Client: The target is the low molecular weight protein arginine phosphatase from Candidatus Epulonipiscium sp.

Target sequence: MMRKILFVCTGNTCRSPMAQALAQHEFEKIDNQVEFFSRGLAVFAPSPPSKNALLIMQQYELDISYHQATQIQEEDIQVADLVLTMTREHKQYLTHHYPQWEYKVFTLKEYVEQEELDILDPFGGSLQTYQECAKDLQKQIILLSQKIK

Starting minibinder: SLEAKIEAVEDFEEAMRDIGSKLAFKYVRLVDKLKLEGINNPEKAKELIEEFEGDVKEALRMAKKYTKILLKALQ

This is the structural model for those sequences.
Amino acid sequence: MMRKILFVCTGNTCRSPMAQALAQHEFEKIDNQVEFFSRGLAVFAPSPPSKNALLIMQQYELDISYHQATQIQEEDIQVADLVLTMTREHKQYLTHHYPQWEYKVFTLKEYVEQEELDILDPFGGSLQTYQECAKDLQKQIILLSQKIK
Amino acid sequence: SLEAKIEAVEDFEEAMRDIGSKLAFKYVRLVDKLKLEGINNPEKAKELIEEFEGDVKEALRMAKKYTKILLKALQ
Repeated sequence: MMRKILFVCTGNTCRSPMAQALAQHEFEKIDNQVEFFSRGLAVFAPSPPSKNALLIMQQYELDISYHQATQIQEEDIQVADLVLTMTREHKQYLTHHYPQWEYKVFTLKEYVEQEELDILDPFGGSLQTYQECAKDLQKQIILLSQKIK
Repeated sequence: SLEAKIEAVEDFEEAMRDIGSKLAFKYVRLVDKLKLEGINNPEKAKELIEEFEGDVKEALRMAKKYTKILLKALQ
């Protein structure tokens, strides 16, 4: 049964930490015991989430200040039951480098059967851009919670 | 204030880290795609390299933006 879900983006400072926090919150509301974690594909050193990601999560009453950006390792993919990437490019990277795990790697939007397949990178945008990203993530996560009940 | 200037430097560090991570990922993807699709297809290789050149230009644009923000904050 589905127990551990990994979110993946590039830096693990914006989209994937927000997805992790939103998903943990939504699944707790429905008493679903899925564990969420997140990783990045190009992380040079541990760092906190971006300032705007922290601010937007606070509007959802979620504290992600504990998060440290972490480079993905094969072991993370192995232990996850499902790997959900923010974009098609992220998915392509993982399936190319870890073809044995391709069966569990999807974009988040693909997995919840949306027409658009990418969560846009909010970096360089305003706080409003991060807000729109979080709304998009929350929508997909609610759909995810319905799909894997 | 000293605290505001320190914060501006930290904001710059955050921005440059993200720019670097994004460009590093784009370079890794370029290498993967060249090995997969570009070796025997010069037109595809050119397309991939030109796309990456665009990624470099965007990274430079963003770095310049955040450098200007930092300069203003330290004056």

Consultant: All structures and binding outcomes here are computed predictions, with no measurements behind them.

Client: Is the binder mutant K22->T, R29->E, D32->K harmful or helpful?

Consultant: Very harmful, by prediction. Originally, binder K22 and R29 form salt bridges with target D121 and E89, and binder D32 hydrogen-bonds to target H97. The mutant cannot be placed reliably. Disrupted charge pairing is a plausible cause, though no single mutation can be blamed. The starting design remains the incumbent.

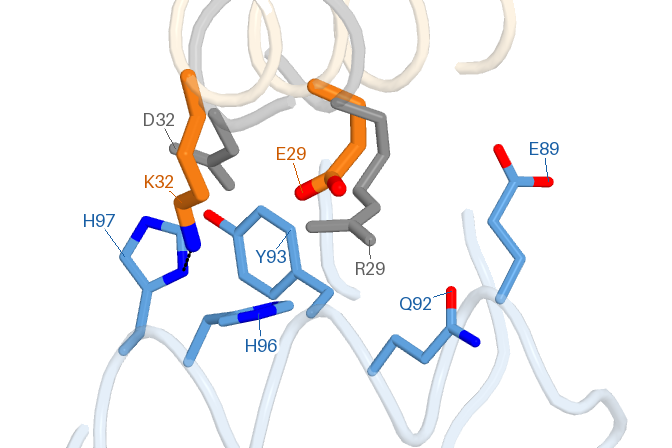
R29->E and D32->K near target E89, Q92, Y93, H96 and H97, with old side chains gray, new ones orange and target residues blue. Only one of the repeated predictions is pictured each time, with dashes for its possible hydrogen bonds; some don't hold up in repeat predictions, and the text doesn't count them.

Client: D11->K, G20->V, S21->W: good idea or bad idea for binding?

Consultant: Bad idea; predicted binding drops sharply. In the incumbent, binder D11 pairs with target K51, G20 grazes target F44, and S21 hydrogen-bonds to the target's A42 backbone. The mutant finds no convincing arrangement, so charge repulsion and crowding are only guesses.

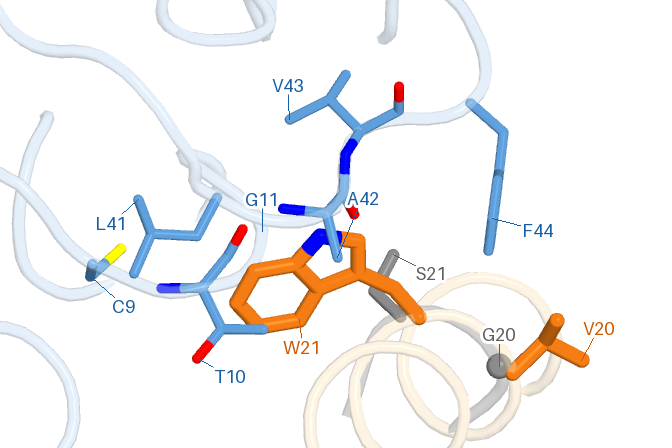
S21->W and G20->V overlaid on the incumbent's pose, near target T10, G11 and L41 through F44.

Client: Is binding stronger or weaker with E7->D, R29->E, Y66->W?

Consultant: Much weaker, as modelled. The shorter D7 gives up a salt bridge to target K51, E29 puts negative charge beside target E89 where arginine complements it, and W66 loses the tyrosine's contact with target F123. Binder E10 and K26 pick up bridges to target K51 and E89, apparently without making up the difference.

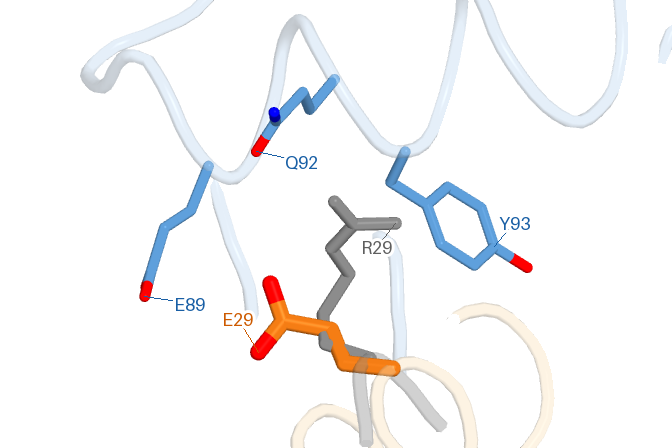
R29->E beside target E89, Q92 and Y93.

Client: How would you classify S21->L: enhancing, neutral or detrimental?

Consultant: Strongly detrimental to predicted affinity. Leucine rests against target F44 but cannot make serine's hydrogen bond to the target's A42 backbone. Binder D32 also stops packing against target H97. The loop beside position 21 seems to need a polar partner.

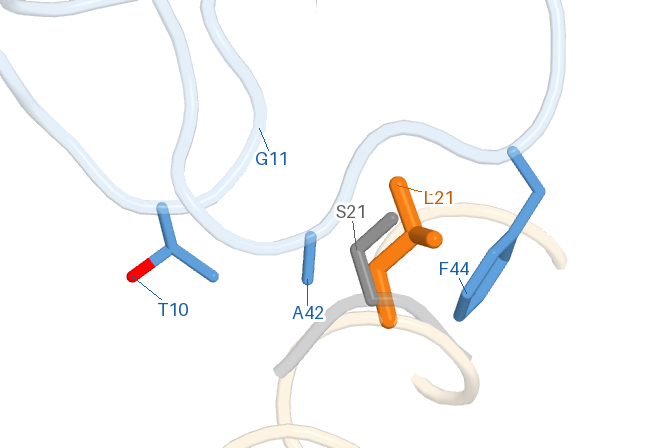
S21->L beside target T10, G11, A42 and F44.

Client: Does S21->Q harm or help?

Consultant: It helps, the prediction says, and this mutant becomes the incumbent. Glutamine lies along target A42, V43 and F44, exchanging serine's bond to the A42 backbone for one to the F44 backbone. Its advantage is probably that it reaches more of the loop while still offering a hydrogen bond.

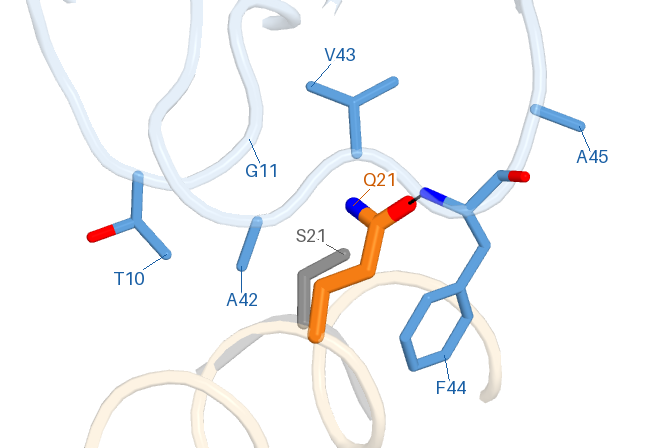
S21->Q beside target A42, V43, F44 and A45.

Client: Are R29->M, D32->L and K35->E a good idea?

Consultant: Yes, predicted affinity rises, and all three carry forward. M29 gives up arginine's polar bonds but still lies against target E89, Q92 and Y93, while binder K26 now bridges to E89. L32 trades aspartate's hydrogen bond with target H97 for packing against target Q92, and keeps H96. Position 35 makes no lasting contact either way. Nonpolar side chains may suit this target helix, but the credit cannot be divided.

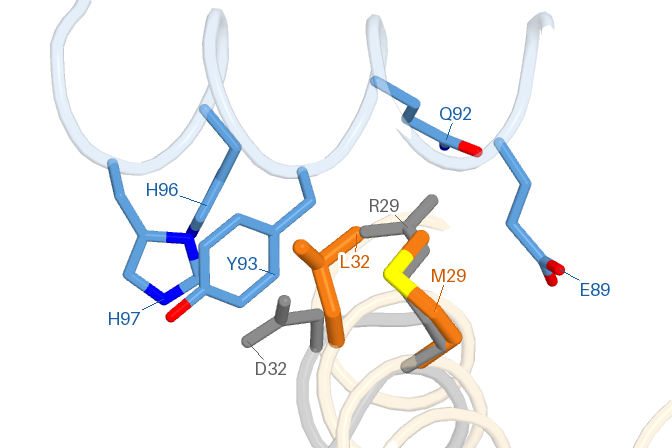
R29->M and D32->L beside target E89, Q92, Y93, H96 and H97.

Client: Pick the word for binding with E14->Q, A15->Q, A24->K: stronger or weaker?

Consultant: Neither; it is predicted to be about equal, so the incumbent stays. Binder position 14 moves its hydrogen bond from the target's K51 backbone to that of P48 and P49. Q15 only brushes target F123, where alanine packs, and K24 keeps alanine's contact with target F44. Binder D11 loses its bridge to target K51, suggesting some tolerance at this edge.

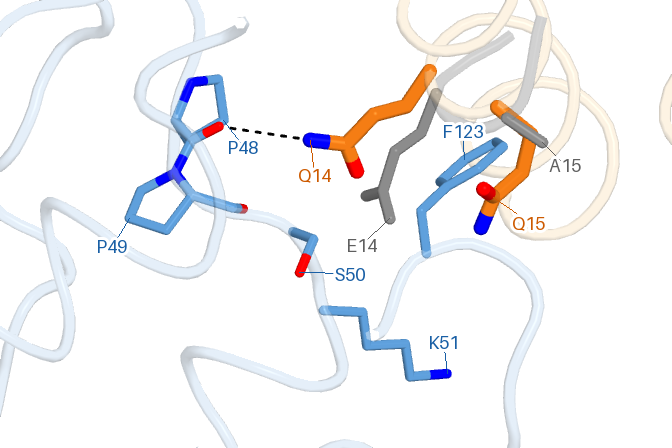
E14->Q and A15->Q near target P48 through K51 and F123.

Client: Classify E14->R, M29->F, L32->I: enhancing, neutral or detrimental?

Consultant: Detrimental, with a large predicted loss. R14 loses glutamate's backbone bond to target K51, F29 lacks methionine's contact with target Y93, and I32 shifts from target Q92 toward H97. Binder K33 also loses its bridge to target E89. The stiffer shapes may fit poorly, though the charge reversal could matter as much.

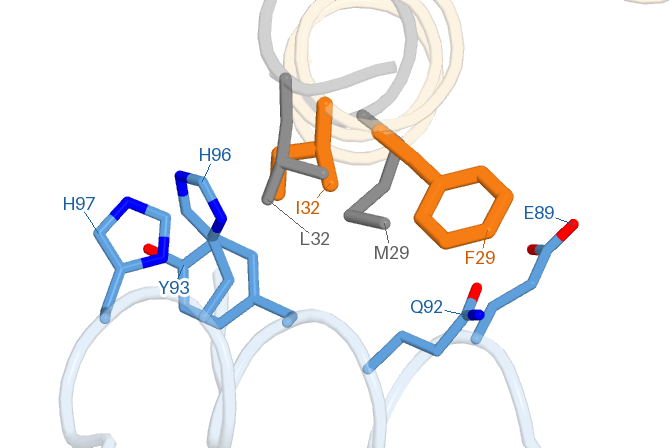
L32->I and M29->F beside target E89, Q92, Y93, H96 and H97.

Client: Is F25->L harmful or helpful?

Consultant: Severely harmful, as computed. Binder F25 spans target T10, L41, E89, H90 and Y93, whereas leucine no longer reaches E89 or H90. Binder I19 and K22 also come away from target F123, and K33 loses its bridge to target E89. The ring probably fills this pocket and helps seat the whole helix.

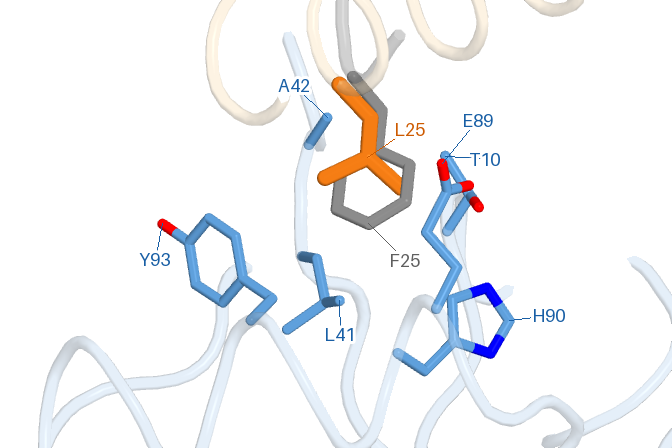
F25->L among target T10, L41, E89, H90 and Y93.

Client: L32->V: good idea or bad?

Consultant: Neither, really. Predicted binding holds steady, and the incumbent stays. Valine keeps leucine's contact with target H96 but lets go of Q92, while binder K26 adds packing against target E89. A smaller nonpolar side chain seems sufficient.

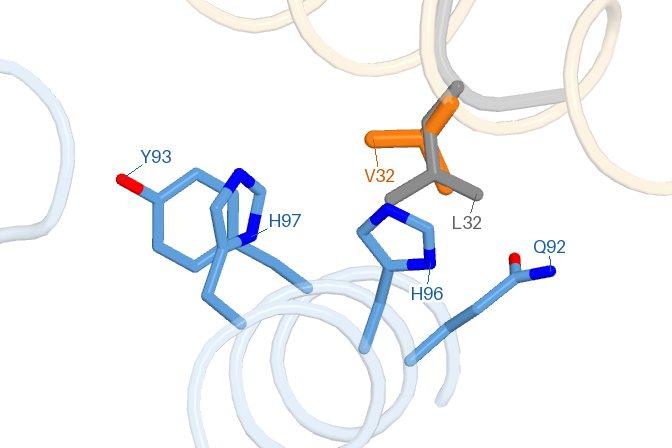
L32->V near target Q92, Y93, H96 and H97.

Client: Stronger or weaker with D18->W, I19->N, E37->A?

Consultant: Weaker, by prediction. W18 keeps aspartate's contact with target F123 and adds a hydrogen bond to target D121, but N19 loses isoleucine's hold on F123. A37 drops only a glancing contact with target Q92. Binder K22 loses its bridge to D121, and Q21 its bond to the target's F44 backbone. These losses plausibly outweigh the new bond.

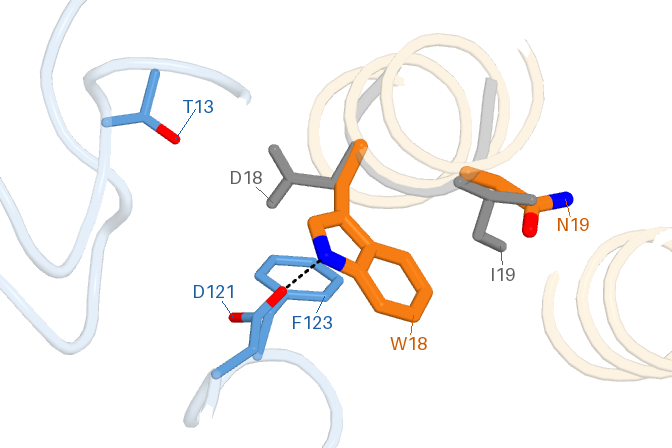
D18->W and I19->N near target T13, D121 and F123.

Client: Is L36->E enhancing, neutral or detrimental?

Consultant: Neutral for modelled affinity, so the incumbent is unchanged. Leucine hardly reaches target Q92 and H96, while glutamate hydrogen-bonds to both and leans on H96. The contacts don't explain why no gain follows.

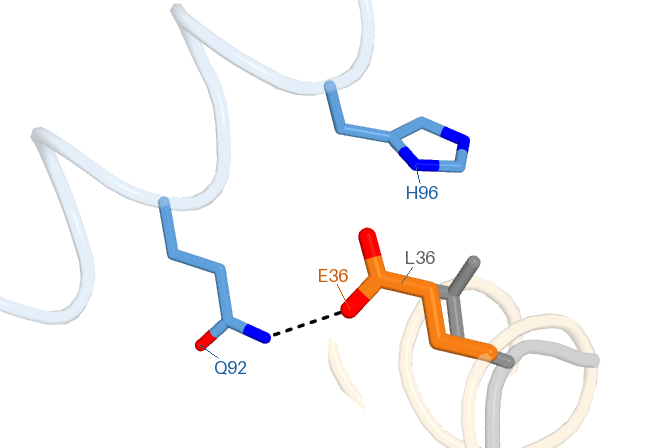
L36->E beside target Q92 and H96.

Client: Do K22->E, K26->Y and K33->E harm or help?

Consultant: They harm predicted binding. Binder K22 pairs with target D121, and K26 and K33 with target E89, and all those bridges disappear. E22 finds target R15 and T10 but sits near the negative D121, E33 faces the negative E89, and Y26 merely skims it. These target acids appear to prefer positive neighbours.

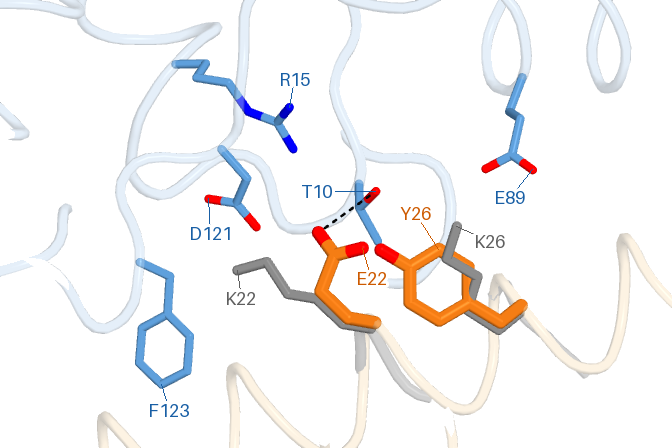
K22->E and K26->Y near target T10, R15, E89, D121 and F123.

Client: L32->V, L36->E and I39->K together: good idea or bad?

Consultant: Good idea; expected affinity rises, making this the incumbent. V32 touches target Q92 and H96 as leucine does, and E36 adds hydrogen bonds to both. Binder K33 now rests against target Q92, and E35 against target H96. Position 39, in a binder loop, has no stable target contact before or after. Since the first two mutations are each neutral alone, the gain may come from their combination or indirectly from K39.

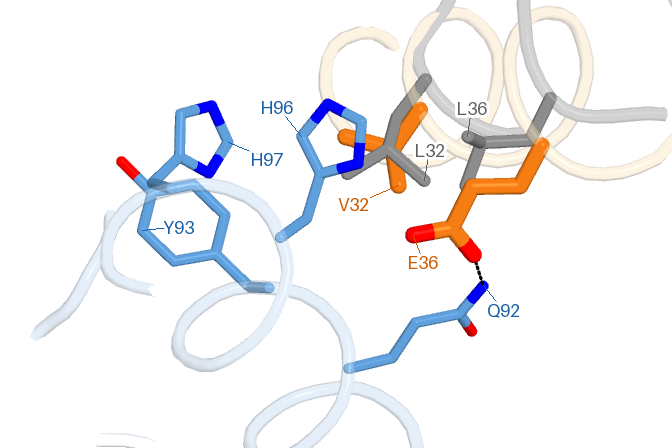
L32->V and L36->E near target Q92, Y93, H96 and H97.

Client: Which word fits the I19->L mutant's binding, stronger or weaker?

Consultant: Neither; it is computed to be about equal, and I19 stays. Both side chains lie against target F123, which seems to accept either nonpolar shape. Binder K22 comes near the positive target R15, with no evident net cost.

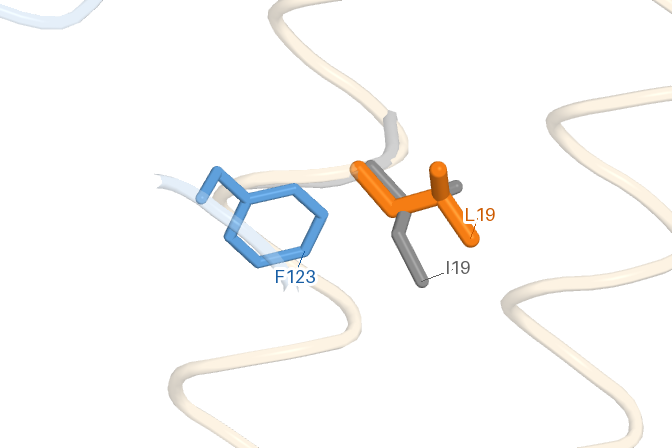
I19->L beside target F123.

Client: How do you classify Q21->F, F25->W, K33->F?

Consultant: Strongly detrimental, as predicted. F21 touches target F44 but loses glutamine's backbone bond and wider grip on the loop. W25 keeps the pocket contacts and adds a hydrogen bond to target E89, while F33 replaces a salt bridge to E89 with packing. Binder I19 and M62 leave target F123, and binder K65 loses its bond to the target's G124 backbone. Lost polar bonds may contribute; tryptophan's own effect is unknown.

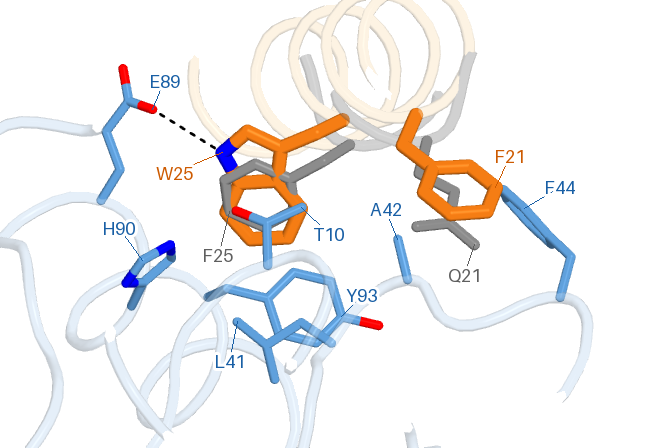
F25->W and Q21->F among target T10, L41, A42, F44, E89, H90 and Y93.

Client: Is Q21->S, E36->L, K72->E harmful or helpful?

Consultant: Harmful, according to the prediction. S21 bonds to the target's A42 backbone again, giving up V43 and F44. L36 touches target H96 but cannot hydrogen-bond to it or to Q92. Binder position 72 has no regular target contact either way. Undoing the earlier polar contacts is the likely cause, although no mutation is isolated here.

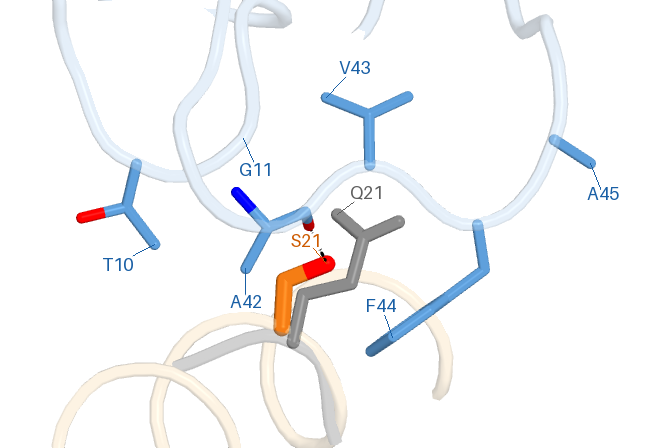
Q21->S beside target A42, V43, F44 and A45.

Client: Which design comes out best overall?

Consultant: The incumbent, which carries S21->Q, R29->M, D32->V, K35->E, L36->E and I39->K. Its interface is confidently modelled, and its predicted binding is far better than the starting design's.

Final sequence: SLEAKIEAVEDFEEAMRDIGQKLAFKYVMLVVKLEEEGKNNPEKAKELIEEFEGDVKEALRMAKKYTKILLKALQ

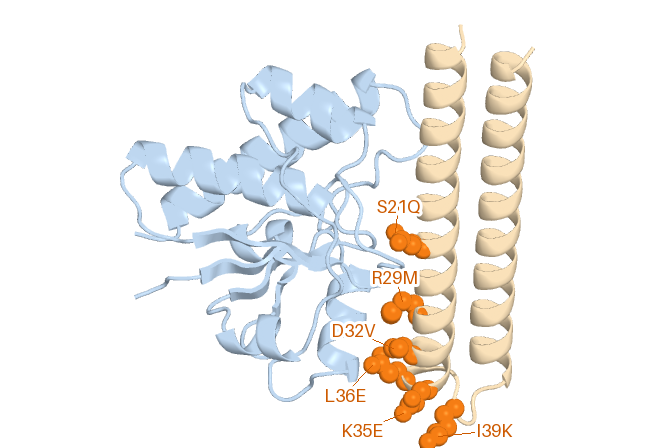
The final complex, with the target pale blue, the binder pale orange and side chains that differ from the start as orange spheres.

Client: What does this target want from a binder?

Consultant: The predictions favor one main helix with phenylalanine at 25, filling the pocket of target T10, L41, E89, H90 and Y93, and glutamine at 21, hydrogen-bonding to the backbone of the target's A42 to F44 loop. They favor lysines at binder 22, 26 and 33 facing target D121 and E89. Target F123 is covered by isoleucine or leucine at binder 19, along with M62 and Y66 from the binder's second helix.

Along the target's Q92 to H96 stretch, the favored combination is a flexible methionine at binder 29, a compact nonpolar residue at 32 and a hydrogen-bonding glutamate at 36, accompanied by E35 and K39. At the other end, the binder's acids at 7, 11 and 14 meet target K51, with some latitude.

The clearest things to avoid are leucine at 21 or 25, each very costly alone in the predictions. The combined mutants also caution against aromatic residues at 21, acids facing target E89 or D121, and changes that uncover target F123.